Designing a minibinder for a Fusobacterium acetyltransferase

The target is a GNAT family N-acetyltransferase from Fusobacterium, possibly a single domain of it.

Target sequence: MIRFENILKSTLKEQKEIREWRNDPKVRKFMYNSEIINEEQHLKWIDSLKKSENIDVFFIIYAEQKIGIVSVKKISTKIYNWGIYLNNSLEKGKGIGREIGEKFLKFLFTNYEELEIIEYDVISENLISLNLALGLGMKKYKEEKNLTINNKKMNVTYLKITKQDWRKYEKNKNNS

Starting binder: SRVRRILDELSSQALFRSVLVAHPEVAAALEGWDEEYPGASEEELREAVQNRLIQQRGKDYAN

Structure prediction before any mutation:
Amino acid sequence: MIRFENILKSTLKEQKEIREWRNDPKVRKFMYNSEIINEEQHLKWIDSLKKSENIDVFFIIYAEQKIGIVSVKKISTKIYNWGIYLNNSLEKGKGIGREIGEKFLKFLFTNYEELEIIEYDVISENLISLNLALGLGMKKYKEEKNLTINNKKMNVTYLKITKQDWRKYEKNKNNS
Amino acid sequence: SRVRRILDELSSQALFRSVLVAHPEVAAALEGWDEEYPGASEEELREAVQNRLIQQRGKDYAN
């Protein structure tokens, strides 16, 4: 039901749709850059992904619809950072965000044998994203206060999950 | 240097570490700030370094 497709394998038209999703006020509000992304910036970003060995970005496909983006940055062979945002194509409150996160963290730990830790950083007031990470078993280890983000003083919460923590999470879920 | 110490401290946190790994040229440019701003306090320099790294992080707008 849920699958991931690298955006670089999609059409230019499909890649351009990402900019519309990213520019939605609900999505960009809690990005580290909340300004509108223009077409030139977007195309430069796509081009940078083609040249990158450390960043992969995937469409989230649910019931054959593209509903958002997950991304991963390889910090080292043992540590990856991930990100997620959803477009507004689905009614929220269906628990879909947690299902997506579970499948993506499983994909990462399954396909990268040396991976030990997945990290996440989020503006602390982004309660939906913060609670998603906590619900996946990620553990807060620091909050950085009073950072200047989008010309405002905001806090950032740092979370991580080890491979061992993930295995415990899957076990407690009863292998459903 | 003060800037190197600040960068080492910040690299323990995912937000800043991801920028420093992806953009080593940013770290190199920041190391010159210690000499460019000798009258700045360490706190002022830390805030300026943080702000520059956050700006760079925002250019990686997939997250």

All structures and outcomes here come from computer prediction rather than laboratory measurement.

Candidate 1. What happens on changing binder arginine 57 to leucine and glycine 58 to histidine? In the incumbent (the best design so far, here the start), Arg57 rests on target Tyr32 and pairs with Asp121, near the like-charged Lys73. Gly58 grazes target Tyr32 and Asn33. Result: the modelled interaction gets much weaker, with no reliable placement of the binder. Losing the salt bridge or crowding position 58 could be responsible.

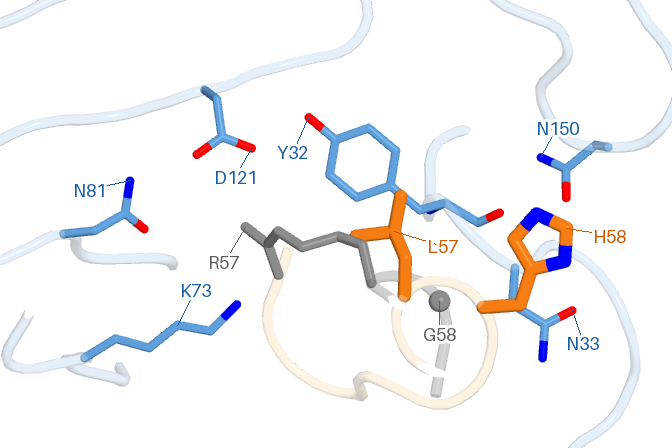
Binder Arg57 to leucine and Gly58 to histidine near target Tyr32, Asn33 and Asp121, with old side chains gray, new ones orange and target residues blue. Throughout, dashed lines are the polar contacts of just the one model drawn; the text follows the consensus of the predictions, so the two can differ.

Candidate 2. Binder Ala14 lies against target Glu119 and Tyr158. How does alanine 14 to phenylalanine fare? Result: it underperforms in silico, and its docking is uncertain. The site may lack room for a ring.

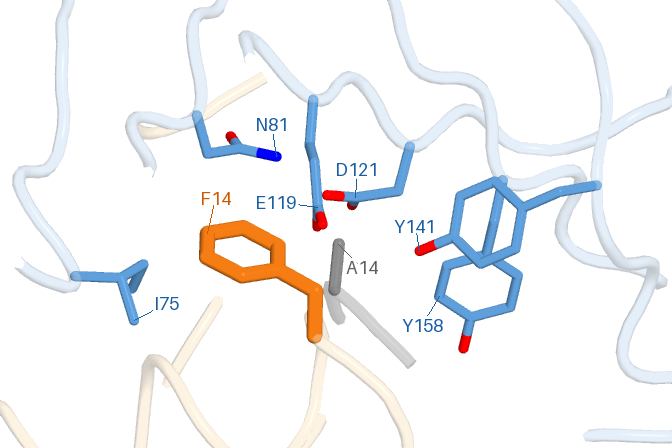
Binder Ala14 to phenylalanine, with target Glu119 and Tyr158.

Candidate 3. What about leucine 15 to proline with valine 21 to leucine? Both sit in the binder's second helix, Leu15 touching target Tyr32 and Tyr158, and Val21 touching Ile75. Result: the pair is predicted to destabilize the complex, and no dependable arrangement emerges. Proline can disrupt helices, but either change could contribute.

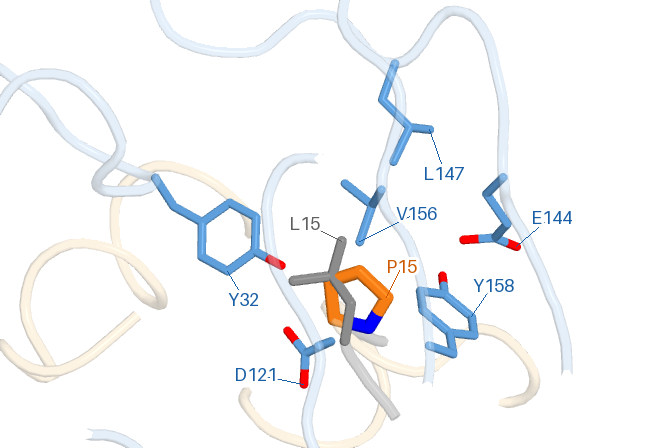
Binder Leu15 to proline, with target Tyr32 and Tyr158.

Candidate 4. Ile54, in the binder's fourth helix, meets target Leu147 and Ile149. What does isoleucine 54 to leucine do? Result: the candidate is predicted to bind worse, with its position unresolved. Since these residues differ only in branching, this hydrophobic patch may be sensitive to shape.

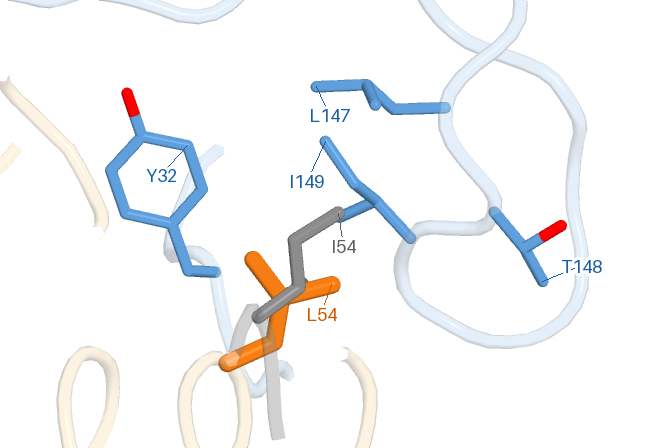
Binder Ile54 to leucine, with target Leu147 and Ile149.

Candidate 5. Binder Gln13, in a loop, touches target Lys142 and hydrogen-bonds to Tyr158. What follows from glutamine 13 to threonine? Result: the modelled interaction gets much stronger, making this the incumbent. Thr13 touches both residues without that hydrogen bond, while binder Ala14 gains contact with target Asp121 and a backbone hydrogen bond to Tyr141. The shorter side chain may let this segment settle closer.

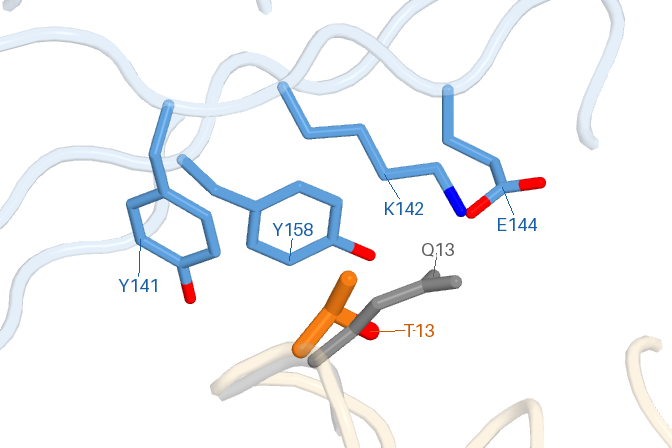
Binder Gln13 to threonine, with target Tyr141, Lys142 and Tyr158.

Candidate 6. Ala22, in the binder's second helix, has no consistent partner on the target. How does alanine 22 to histidine compare? Result: it outperforms the incumbent in silico and is carried forward with Thr13. His22 reaches target Ile55 and Lys73 and hydrogen-bonds to the Lys74 backbone. Its polar ring probably extends the interface onto a strand that alanine cannot reach.

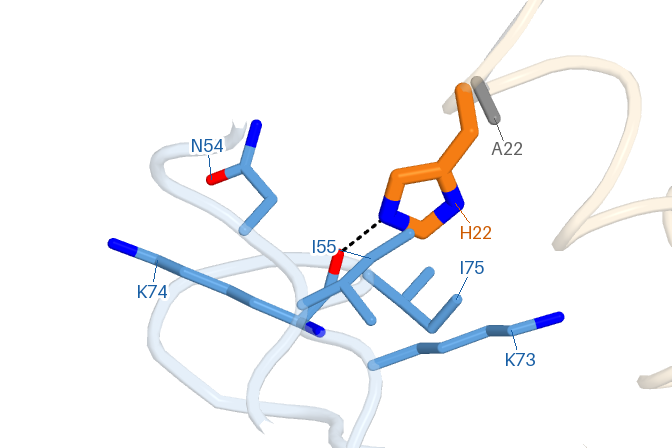
Binder Ala22 to histidine, with target Ile55, Lys73 and Lys74.

Candidate 7. What if isoleucine 54 to phenylalanine comes with alanine 62 to phenylalanine? Binder Ile54 contacts target Leu147 and Ile149, while Ala62, in the binder's tail, skims target Trp45, Ser71 and Tyr85. Result: the candidate is predicted to bind far worse. Phe54 trades target Leu147 for Tyr32, and Phe62 lies against target Val57, Ile69, Ser71 and Tyr85. Binder Ala14 loses target Asp121 and Tyr158, suggesting that the added bulk shifts the binder at a cost the new contacts cannot repay.

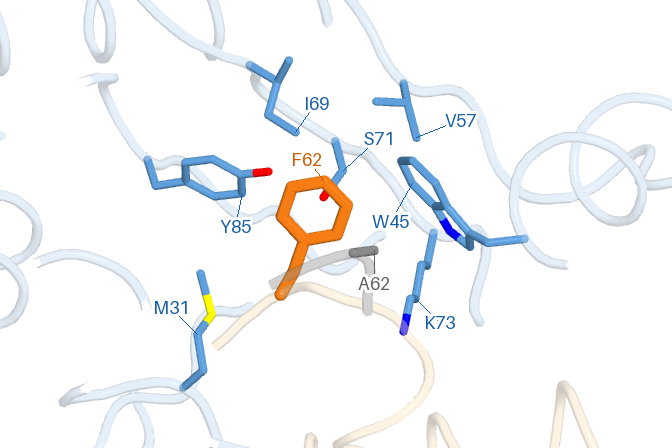
Binder Ala62 to phenylalanine, with target Trp45, Val57, Ile69, Ser71 and Tyr85.

Candidate 8. Binder Leu15 now touches target Tyr32, Asp121 and Tyr158. What is the effect of leucine 15 to tryptophan? Result: it is predicted to destabilize the complex severely, leaving no trustworthy docked structure. The indole is probably too large for the space between the tyrosines.

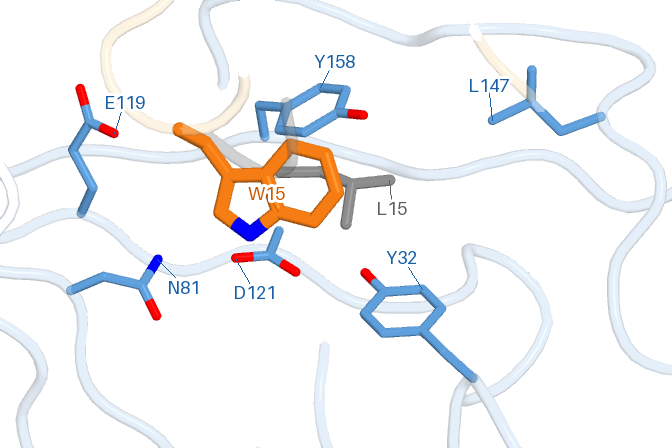
Binder Leu15 to tryptophan, with target Tyr32, Asp121 and Tyr158.

Candidate 9. Ser18, in the binder's second helix, brushes target Lys73 and Ile75. What does serine 18 to glutamate bring? Result: predicted binding is essentially unchanged, so the incumbent stays. Glu18 contacts both and forms a salt bridge with Lys73. Binder Arg57 regains its pairing with target Asp121, but binder Arg46 loses one with target Glu144. The gains may be offset by that loss and by the cost of shedding water from charged groups.

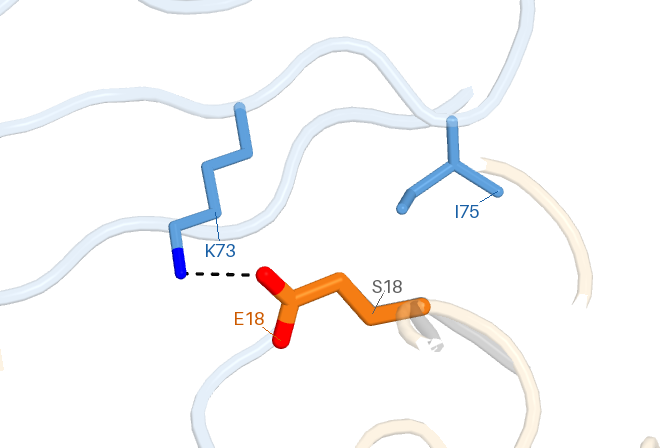
Binder Ser18 to glutamate, with target Lys73 and Ile75.

Candidate 10. How do serine 12 to glutamate and arginine 17 to proline fare together? Binder Ser12 only grazes target Tyr141 and Lys142, while Arg17 lies along Ile75 and forms a salt bridge with Glu119. Result: the candidate underperforms by a wide margin in silico, and its placement is unreliable. Proline removes the charge and may distort the second helix, though the glutamate's share is unknown.

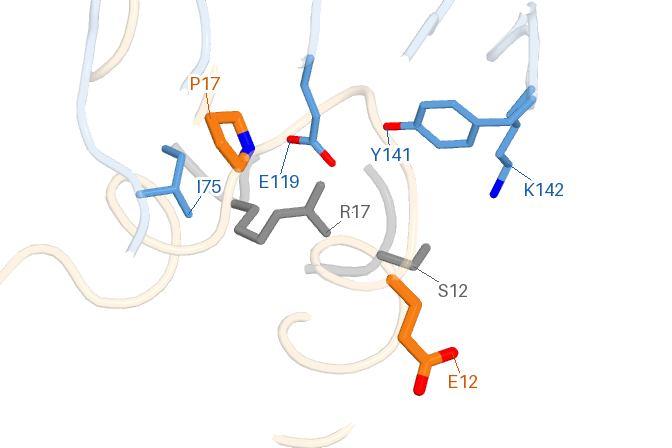
Binder Ser12 to glutamate and Arg17 to proline, overlaid on the incumbent's pose, with target Ile75, Glu119, Tyr141 and Lys142.

Candidate 11. What about arginine 17 to tyrosine alone, at the same binder position beside target Ile75 and Glu119? Result: the modelled interaction gets far weaker, with no settled binding arrangement. Both substitutions tried here remove the positive charge, suggesting that the pairing with Glu119 matters.

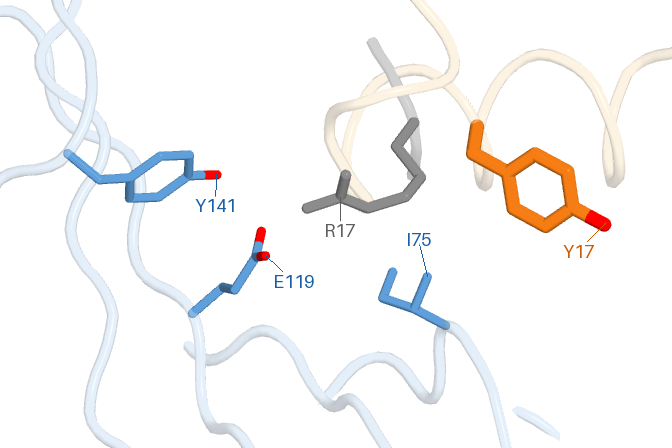
Binder Arg17 to tyrosine, with target Ile75 and Glu119.

Candidate 12. What happens with arginine 57 to tyrosine and tyrosine 61 to phenylalanine? In the incumbent, binder Arg57 touches target Tyr32 and sits near the positive Lys73, while Tyr61 rests on Ile37, Gln41 and Trp45. Result: the pair is predicted to stabilize the complex, and both changes join the incumbent. Tyr57 contacts target Tyr32 and Lys73 and hydrogen-bonds to Asp121. Phe61 keeps its neighbours and adds a backbone hydrogen bond to target Arg22. Binder Asp60 and Asn63 also gain hydrogen bonds, although Ala14 and Leu15 lose touch with target Asp121. Relieved charge repulsion and a better-seated tail are plausible reasons, but neither change is tested alone.

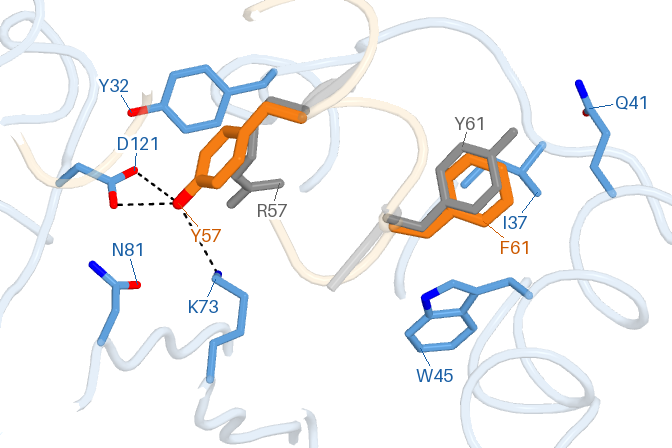
Binder Arg57 to tyrosine and Tyr61 to phenylalanine, with target Tyr32, Ile37, Trp45, Lys73 and Asp121.

Candidate 13. Binder Tyr57 spans target Tyr32, Lys73 and Asp121, and Lys59 makes only glancing contact with Trp45. What comes of tyrosine 57 to aspartate with lysine 59 to glutamate? Result: the design is predicted to bind much worse and cannot be docked with confidence. Aspartate lacks the ring and may repel target Asp121, though the charge reversal at 59 could also matter.

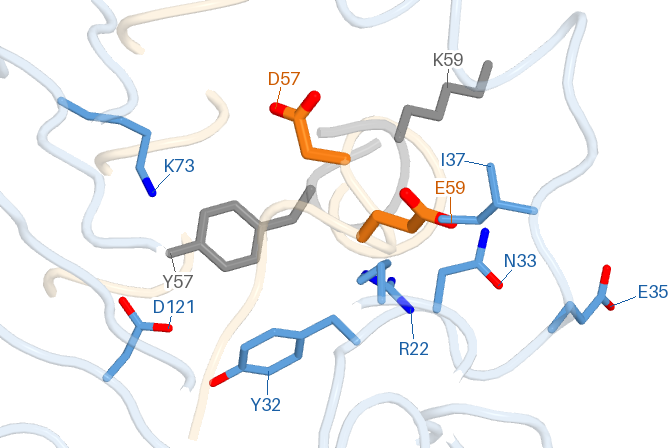
Binder Tyr57 to aspartate and Lys59 to glutamate, overlaid on the incumbent's pose, with target Tyr32, Lys73 and Asp121.

Candidate 14. How does phenylalanine 16 to leucine fare with tyrosine 57 to glutamate? Binder Phe16 lies against target Glu144 and Leu147, and Tyr57 has the partners just described. Result: the changes are predicted to destabilize the complex greatly. Leu16 has no lasting target contact. Glu57 keeps target Tyr32 and forms a salt bridge with Lys73, but loses Asp121. Binder Asn63 also loses its hydrogen bond to that lysine. The new charge pair apparently cannot make up for two missing aromatic rings.

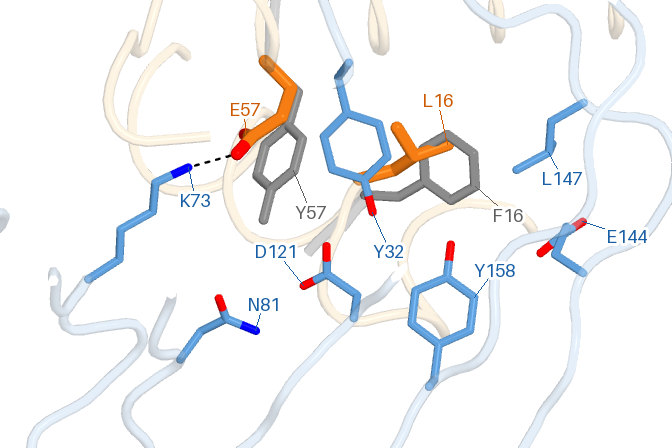
Binder Phe16 to leucine and Tyr57 to glutamate, with target Tyr32, Lys73, Asp121, Glu144 and Leu147.

Candidate 15. At the same two binder positions, with the same target partners, what about phenylalanine 16 to histidine and tyrosine 57 to phenylalanine? Result: this pair underperforms in silico. His16 hydrogen-bonds to target Glu144 but leaves Leu147. Phe57 keeps all three neighbours but cannot hydrogen-bond to target Asp121. The drop is smaller than in candidate 14, perhaps because rings remain, and either lost interaction could explain it.

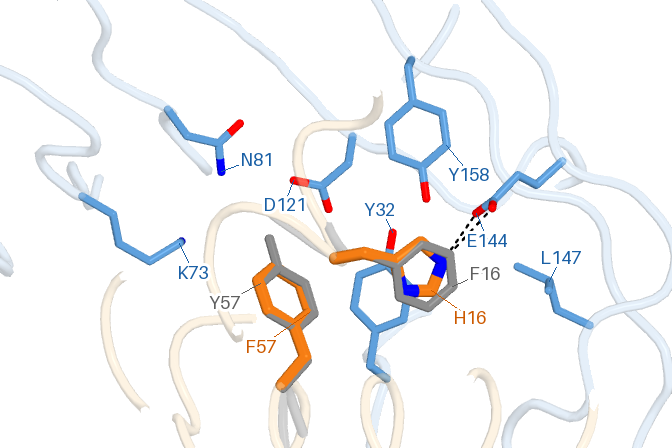
Binder Phe16 to histidine and Tyr57 to phenylalanine, with target Tyr32, Asp121, Glu144 and Leu147.

Candidate 16. Binder Ser18 still only brushes target Lys73 and Ile75. What does serine 18 to tyrosine do? Result: the modelled interaction gets weaker. Tyr18 covers target Ile55, Lys73 and Ile75, while binder His22 loses contact with Lys73. The ring may compete with the histidine for the same surface.

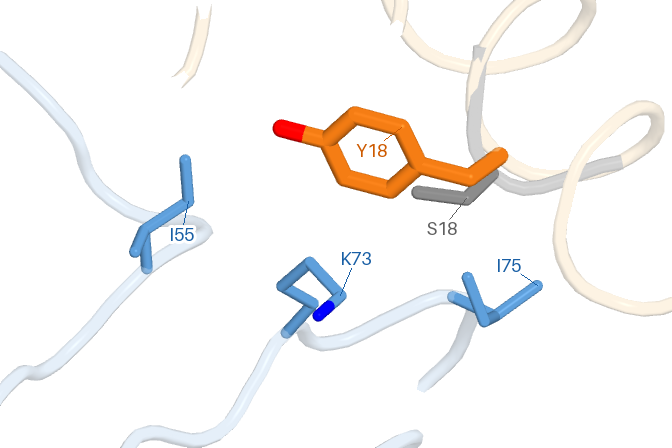
Binder Ser18 to tyrosine, with target Ile55, Lys73 and Ile75.

The best design overall is candidate 12, carrying Thr13, His22, Tyr57 and Phe61. It is predicted to bind far better than the start, with a confidently modelled interface.

Final binder: SRVRRILDELSSTALFRSVLVHHPEVAAALEGWDEEYPGASEEELREAVQNRLIQQYGKDFAN

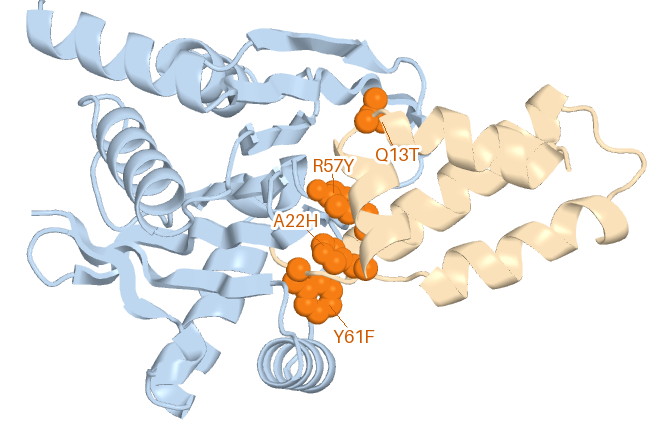
The whole final complex, with the target pale blue, the binder pale orange and side chains that differ from the start as orange spheres.

Along the binder's second helix and the loop before it, the predictions favor compact Thr13 and Ala14 beside target Tyr158, and Leu15 between target Tyr32 and Tyr158. They also favor a positive Arg17 facing target Glu119 and a polar His22 reaching the target Lys74 backbone. In the fourth helix, isoleucine at 54 suits target Leu147 and Ile149.

With less certainty, because these positions change only in pairs, they favor a hydrophobic ring at binder 16 against target Leu147, a neutral aromatic at 57 that can hydrogen-bond to target Asp121, and phenylalanine at 61 against target Ile37 and Trp45.

The predictions argue against large rings at binder 14, 15 and 18, and against giving up the charge at 17. Prolines in the second helix and acids at 57 also look unfavorable, though each appears only alongside another change. An added contact or salt bridge is no guarantee of better predicted binding, especially when existing ones are lost.